# Minibinder mutants against a DUF6314 protein

The target was a DUF6314 domain-containing protein from Frigoribacterium.

Target sequence: MDTLALLLGRWRVERRVLDHRTGDETVFAGTAVVEEARSGSAPGATYVEDGELSRGEHRSPAGRRLTYHPRPDGALDVRFADGRRFVDLDLRSGAWEAHHPCAPDSYLVETEVVSPTSFVERWTVRGPAKSYDATTTYTRTP

Starting binder: MIIEYDNGKVIVTKDAIEVREKKGITKVYKDGDADVIAKNGWLYIESPDVTVKVKAKRYIIKR

This is the structural model for those sequences.
Amino acid sequence: MDTLALLLGRWRVERRVLDHRTGDETVFAGTAVVEEARSGSAPGATYVEDGELSRGEHRSPAGRRLTYHPRPDGALDVRFADGRRFVDLDLRSGAWEAHHPCAPDSYLVETEVVSPTSFVERWTVRGPAKSYDATTTYTRTP
Amino acid sequence: MIIEYDNGKVIVTKDAIEVREKKGITKVYKDGDADVIAKNGWLYIESPDVTVKVKAKRYIIKR
């Protein structure tokens, strides 16, 4: 299945972030929508997640935005909202590993397709002022 | 940058957005700088990848 086609639609999002500097665990729970979008004549998609961060009894609304840009080789370029390149993504074989080297920080993401309606994303982030792991479960919703 | 408002404060560093209110603290890591946008009684703290919002009618931004 084409990677963009797999991602299109609406998803329940649950993310657990373990901060190794503080020992804190923060949970994000929300929804993400991946919709087709055009940048000029080029096809692509937007990723928009919206939900709540929680730690203990405290809750804060939060979200994320990314864009997906298909490449001729069949992979996606994933970009930040300001257009900077983040990672690439290719789920046609069911798993993918990508790096975002942003010196002095290092981002590694591992993505695995669990079923046609579920995938898991694991981030390992290390740098002088940040050290955390994040596991996100995506479950397709109607 | 520090945003002070009735219910608490938001601390924005190069790497993170931290919301401190009476019930506790949440923190999210970000990439890049954040802007503050006021809309409909909310403040949106937006970086290239992450948005955090707080309910604030009155606030002071200390940069």

All structures and binding outcomes here are predictions, with no measurements behind them.

## W42I

W42I was predicted to be tolerated. Binder W42 had only grazed target P61, and isoleucine made no stable contact, so probably little was at stake. A backbone hydrogen bond from binder D49 to target R65 also disappeared. The starting design was retained.

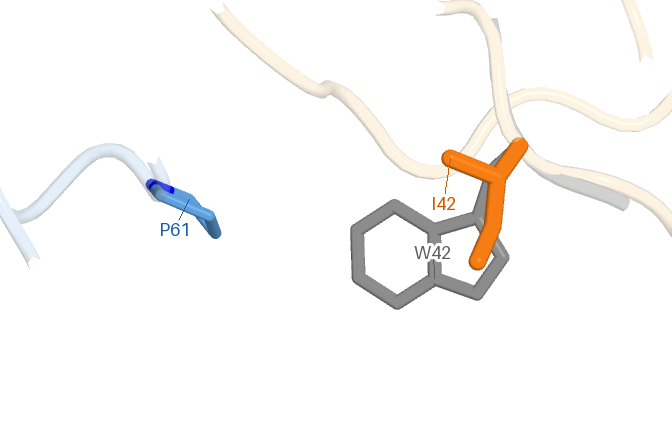
W42I beside target P61, with the old side chain gray, the new one orange and the target blue. These views use one predicted model apiece and draw its polar contacts as dashes; some don't hold up in repeat predictions, and the text doesn't count them.

## I25V

I25V left predicted binding about the same and was not kept. Both residues hydrogen-bonded to target R55 through the binder backbone, an interaction that survived the loss of a methyl group.

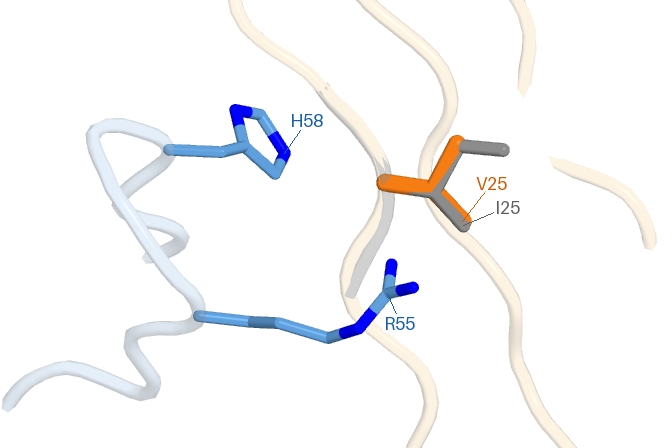
I25V with target R55 and H58.

## V19Q+P48F

V19Q+P48F was predicted to be damaging. Binder V19 had brushed target H58 and S60, while binder P48 lay against target F80 and D82 and shared a backbone hydrogen bond with A81. The mutant could not be placed reliably, and neither substitution could be singled out.

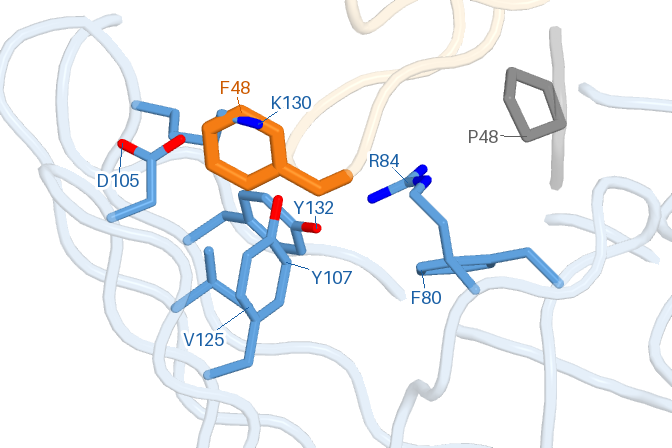
P48F laid onto the earlier pose, near target F80, R84 and Y107.

## I25E+V52Y

With I25E+V52Y, predicted affinity fell. The pair put a charge where the binder backbone met target R55, and a large ring where valine had skimmed target P61 and A62. The resulting pose was uncertain, leaving the cause open.

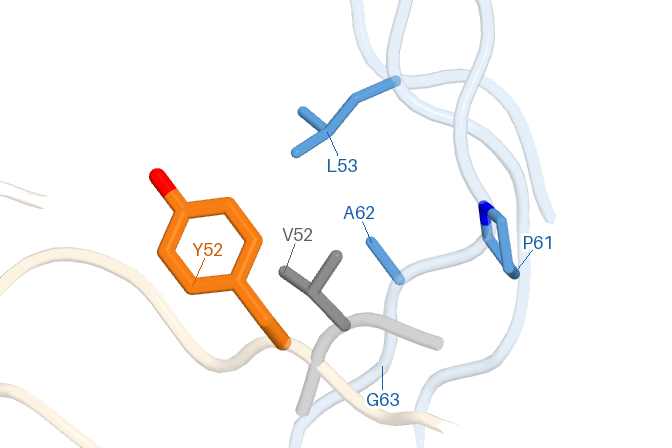
V52Y with target L53, P61, A62 and G63.

## D31A

D31A weakened predicted binding. Binder loop residue D31 had rested against target F80, formed a salt bridge with R84 and hydrogen-bonded to H100. Alanine's side chain can make neither polar contact, a likely reason why no dependable pose emerged.

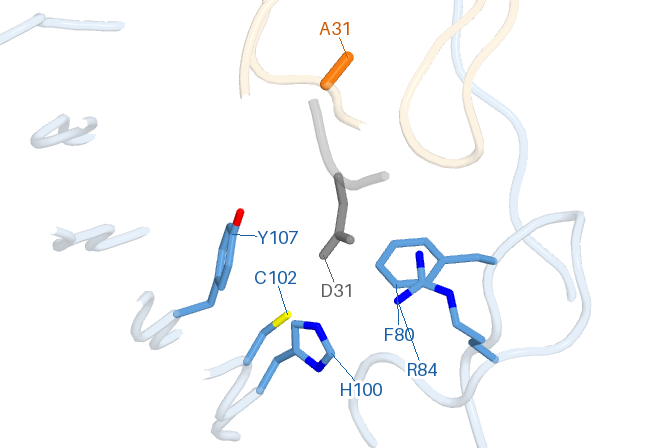
D31A laid onto the earlier pose, near target F80, R84 and H100.

## E21D+K53F

E21D+K53F was predicted to be tolerated, and the start remained the best design so far. Binder D21 hydrogen-bonded to target H58, which glutamate had simply leaned against. Binder F53 kept lysine's contacts with target P61 and added A62. The binder backbone gained bonds to target H58 at V19 and G24 but lost the one from D49 to target R65, perhaps evening things out.

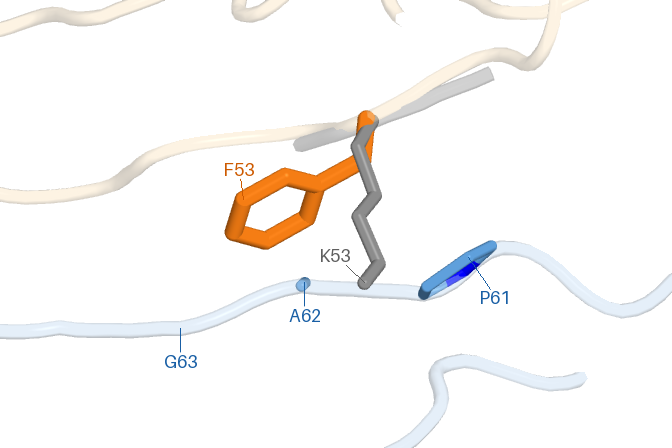
K53F with target P61, A62 and G63.

## K53R

K53R strengthened predicted binding and became the best design so far. This binder strand position kept its backbone bond and packing with target P61 and gained a salt bridge to target D50. Arginine's longer reach and broad charged group probably suited that carboxylate better than lysine did.

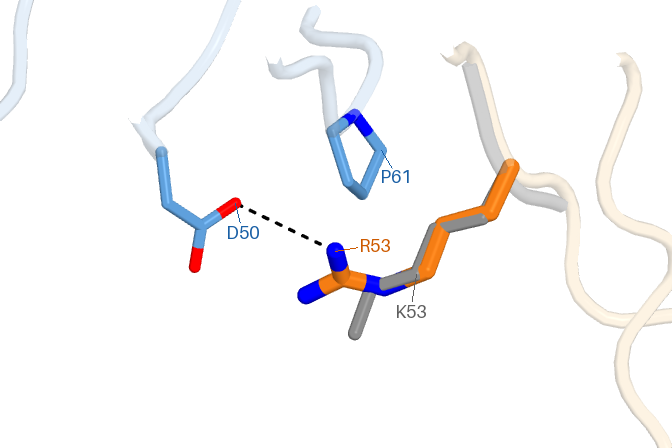
K53R with target D50 and P61.

## T26V

T26V was predicted to be severely damaging. Binder strand residue T26 had nestled against target L53, S54 and H58 and hydrogen-bonded to S60, whereas the mutant had no reliable placement. Valine has nearly the same shape as threonine, which pointed to the missing hydroxyl.

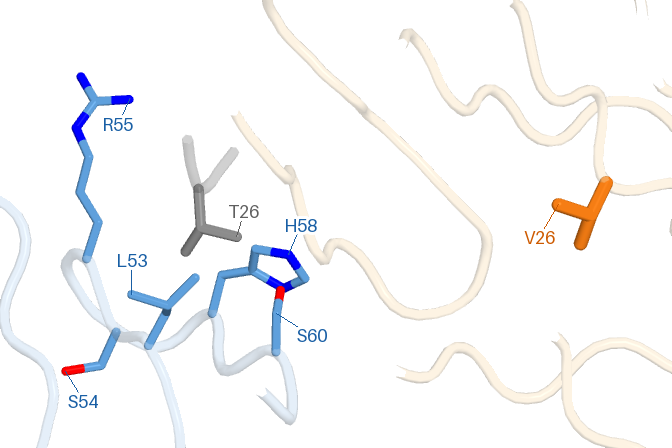
T26V laid onto the earlier pose, near target L53, S54, H58 and S60.

## I11D

I11D made little difference to predicted affinity and was not carried forward. Neither residue at this binder strand position held a lasting contact with the target.

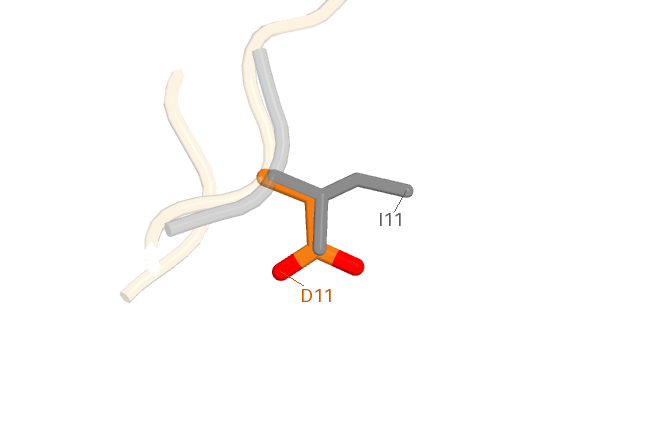
I11D, with no target residue close enough to draw.

## V50S

V50S lowered predicted affinity. Both residues only skimmed target G63 and R64, but neighboring binder D49 lost its backbone bond to target R65. Valine favors strand geometry more than serine does and may have held this stretch in place.

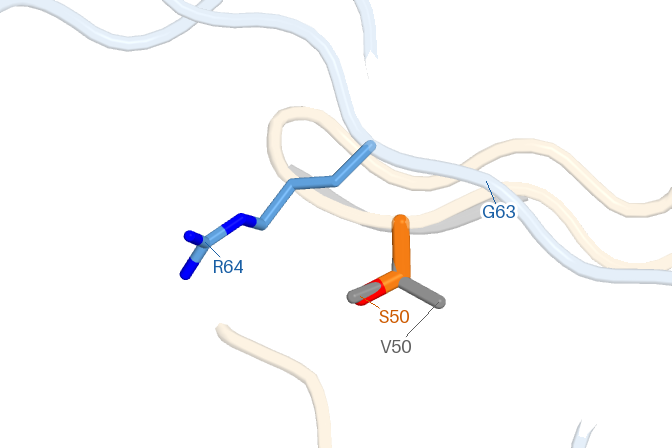
V50S with target G63 and R64.

## T26H+Y29I

For T26H+Y29I, predicted binding was far weaker and the pose uncertain. Histidine put a ring in the snug site of binder T26. Isoleucine replaced binder Y29, which had hydrogen-bonded to target D19 and lain against D19, K130 and Y132. Either change could have been responsible.

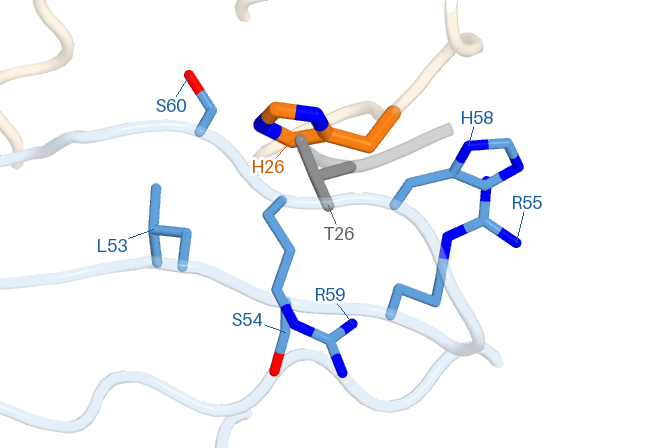
T26H with target L53, S54, H58 and S60.

## V28E+D49N

V28E+D49N was predicted to be damaging and gave no trustworthy pose. Glutamate brought a charge to where binder V28 had met hydrophobic target L53. Asparagine removed the charge of binder D49, which in the best design so far paired with target R64, alongside contacts with R65 and F80. The two effects could not be separated.

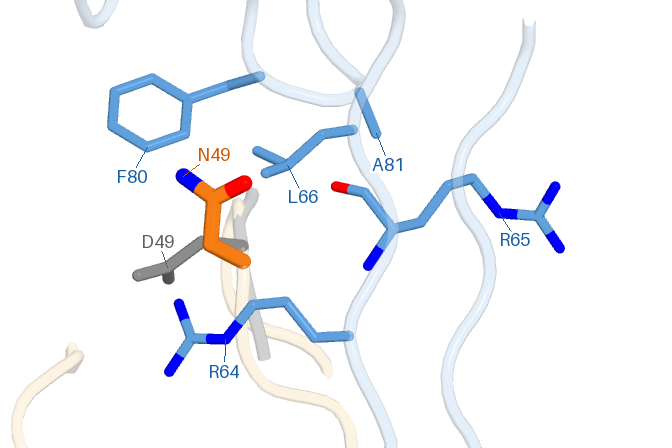
D49N laid onto the earlier pose, near target R64, R65 and F80.

## D15Y+P48I

D15Y+P48I, both in binder loops, left predicted affinity essentially level and was not kept. Tyrosine gave up a salt bridge with target K130, but lay against A129 and K130 and removed a like charge near target D105. Isoleucine touched target F80, A81 and D82 without proline's backbone bond to A81. These trades may have cancelled.

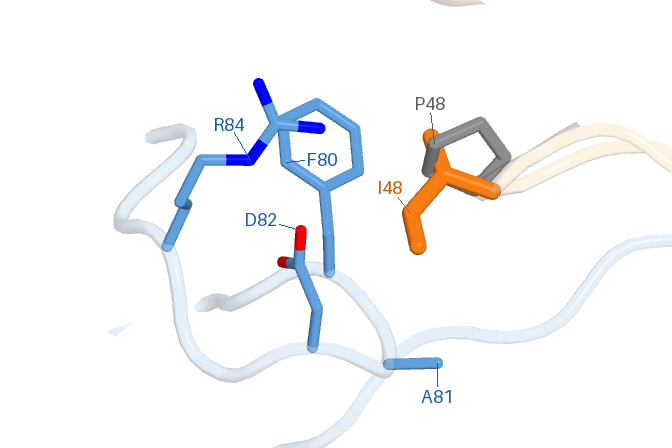
P48I with target F80, A81, D82 and R84.

## E21D+I25S

With E21D+I25S, predicted affinity rose sharply, and both joined K53R in the best design so far. Binder I25 had only brushed target R55 and H58 in the K53R design, whereas serine hydrogen-bonded to R55 through both backbone and side chain. The shorter binder D21 largely withdrew from target H58, and binder V19 gained packing and a backbone bond there. Binder K23 met target E57, while binder T26 exchanged its hydrogen bond to target S60 for one to H58.

The smaller side chains may have let this region settle closer. E21D had been neutral alongside K53F, hinting at a role for serine, but neither substitution was tested alone.

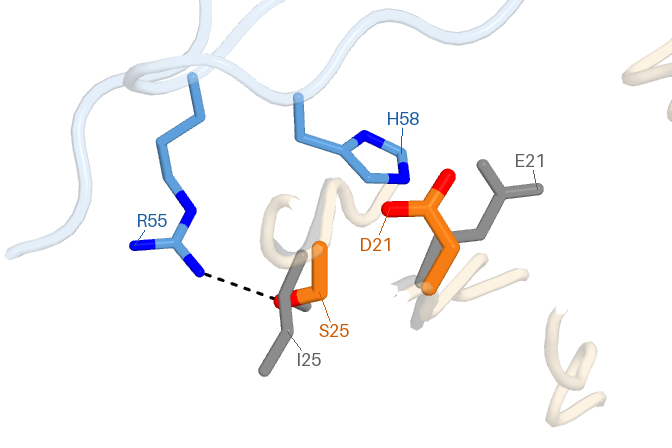
I25S and E21D with target R55 and H58.

## T26F+P48Y

T26F+P48Y made predicted binding much weaker. Binder F26 still touched target L53, R55 and H58 but lacked the hydrogen bond to H58. Binder Y48 reached target R84 but lost the backbone bond to A81. Hydrogen bonds from binder V19 and S25 also vanished, as did the contact of binder K23 with target E57, suggesting that one or both rings disturbed the fit.

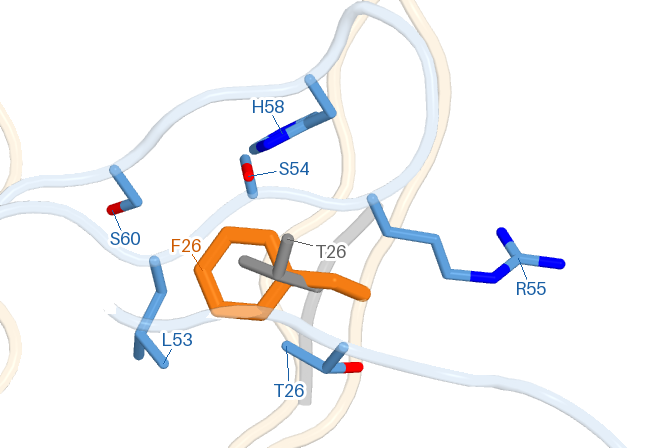
Binder T26F with target L53, R55, H58 and S60.

## T26N

Predicted affinity fell with T26N. Asparagine touched and hydrogen-bonded to target H58 but lost threonine's packing against target T26, L53, S54 and R55. A salt bridge from binder K27 to target D19 also went. Taken with T26V, this suggested that the site needed both a polar group and a compact, branched shape.

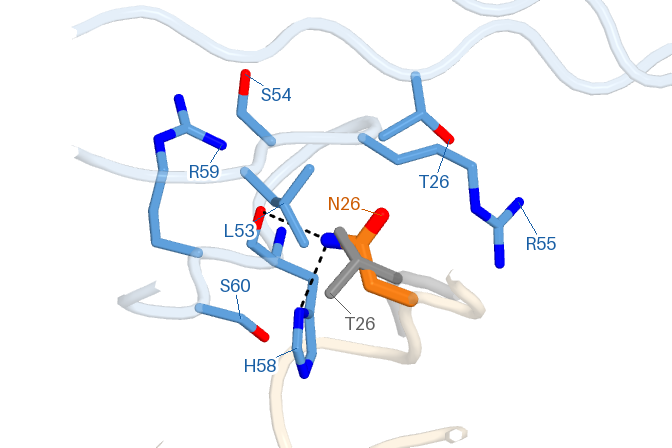
Binder T26N with target L53, S54, R55 and H58.

## V52I

V52I was predicted to be tolerated and was not adopted. The larger strand residue turned a glancing contact with target A62 into firmer packing. Possibly offsetting this, binder T26 lost its packing with target L53, and binder P48 its backbone bond to target A81.

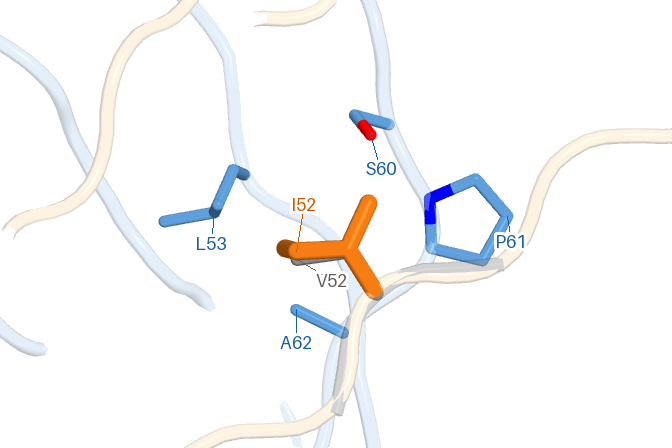
V52I with target L53, S60, P61 and A62.

## K23L+D49R

K23L+D49R was predicted to be advantageous, and both loop substitutions were kept. Binder L23 lay against target E57, as lysine had. Binder D49 had by then touched only target F80, whereas arginine also lay along target R64, L66 and F86 and restored the backbone bond to R65. Binder D31 traded its hydrogen bond to target H100 for one to Y107 and a backbone bond to R84.

Arginine's wider packing may have outweighed the like charge of target R64, although its effect was not isolated from that of K23L.

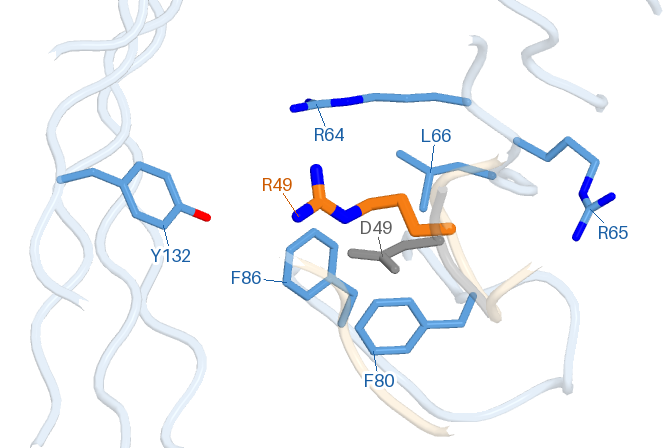
D49R with target R64, R65, L66, F80 and F86.

## What this target wants from a binder

The best design overall was E21D+K23L+I25S+D49R+K53R, with a confidently modelled interface and far stronger predicted binding than the start.

Final binder: MIIEYDNGKVIVTKDAIEVRDKLGSTKVYKDGDADVIAKNGWLYIESPRVTVRVKAKRYIIKR

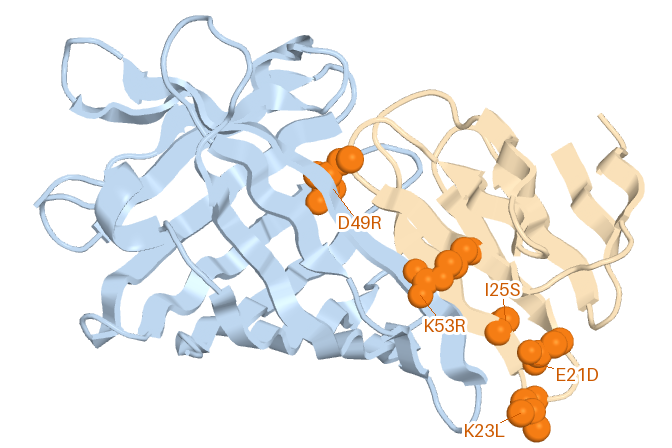
The final complex, with the target pale blue, the binder pale orange and the substituted side chains as orange spheres.

The predictions favored backbone pairing of binder residues 48, 49, 51 and 53 with target A81, R65, G63 and P61, respectively. Arginine suited binder position 53, where it reached target D50, and valine was preferred to serine at 50. Along target L53 to H58, they favored small hydroxyl-bearing binder residues: threonine at 26 and, together with D21, serine at 25. Near target F80, they favored binder D31 and, together with L23, the long side chain of R49. Binder V28 and Y29 supplied hydrophobic and aromatic contacts, though neither was varied alone.

The predictions argued against replacing binder T26, even with similarly shaped valine or polar asparagine, and against trimming D31 to alanine. Aromatic rings at binder positions 26, 48 and 52 and glutamate at 25 or 28 appeared only in pairs predicted to be damaging, so they warrant caution, although their individual costs remain unknown.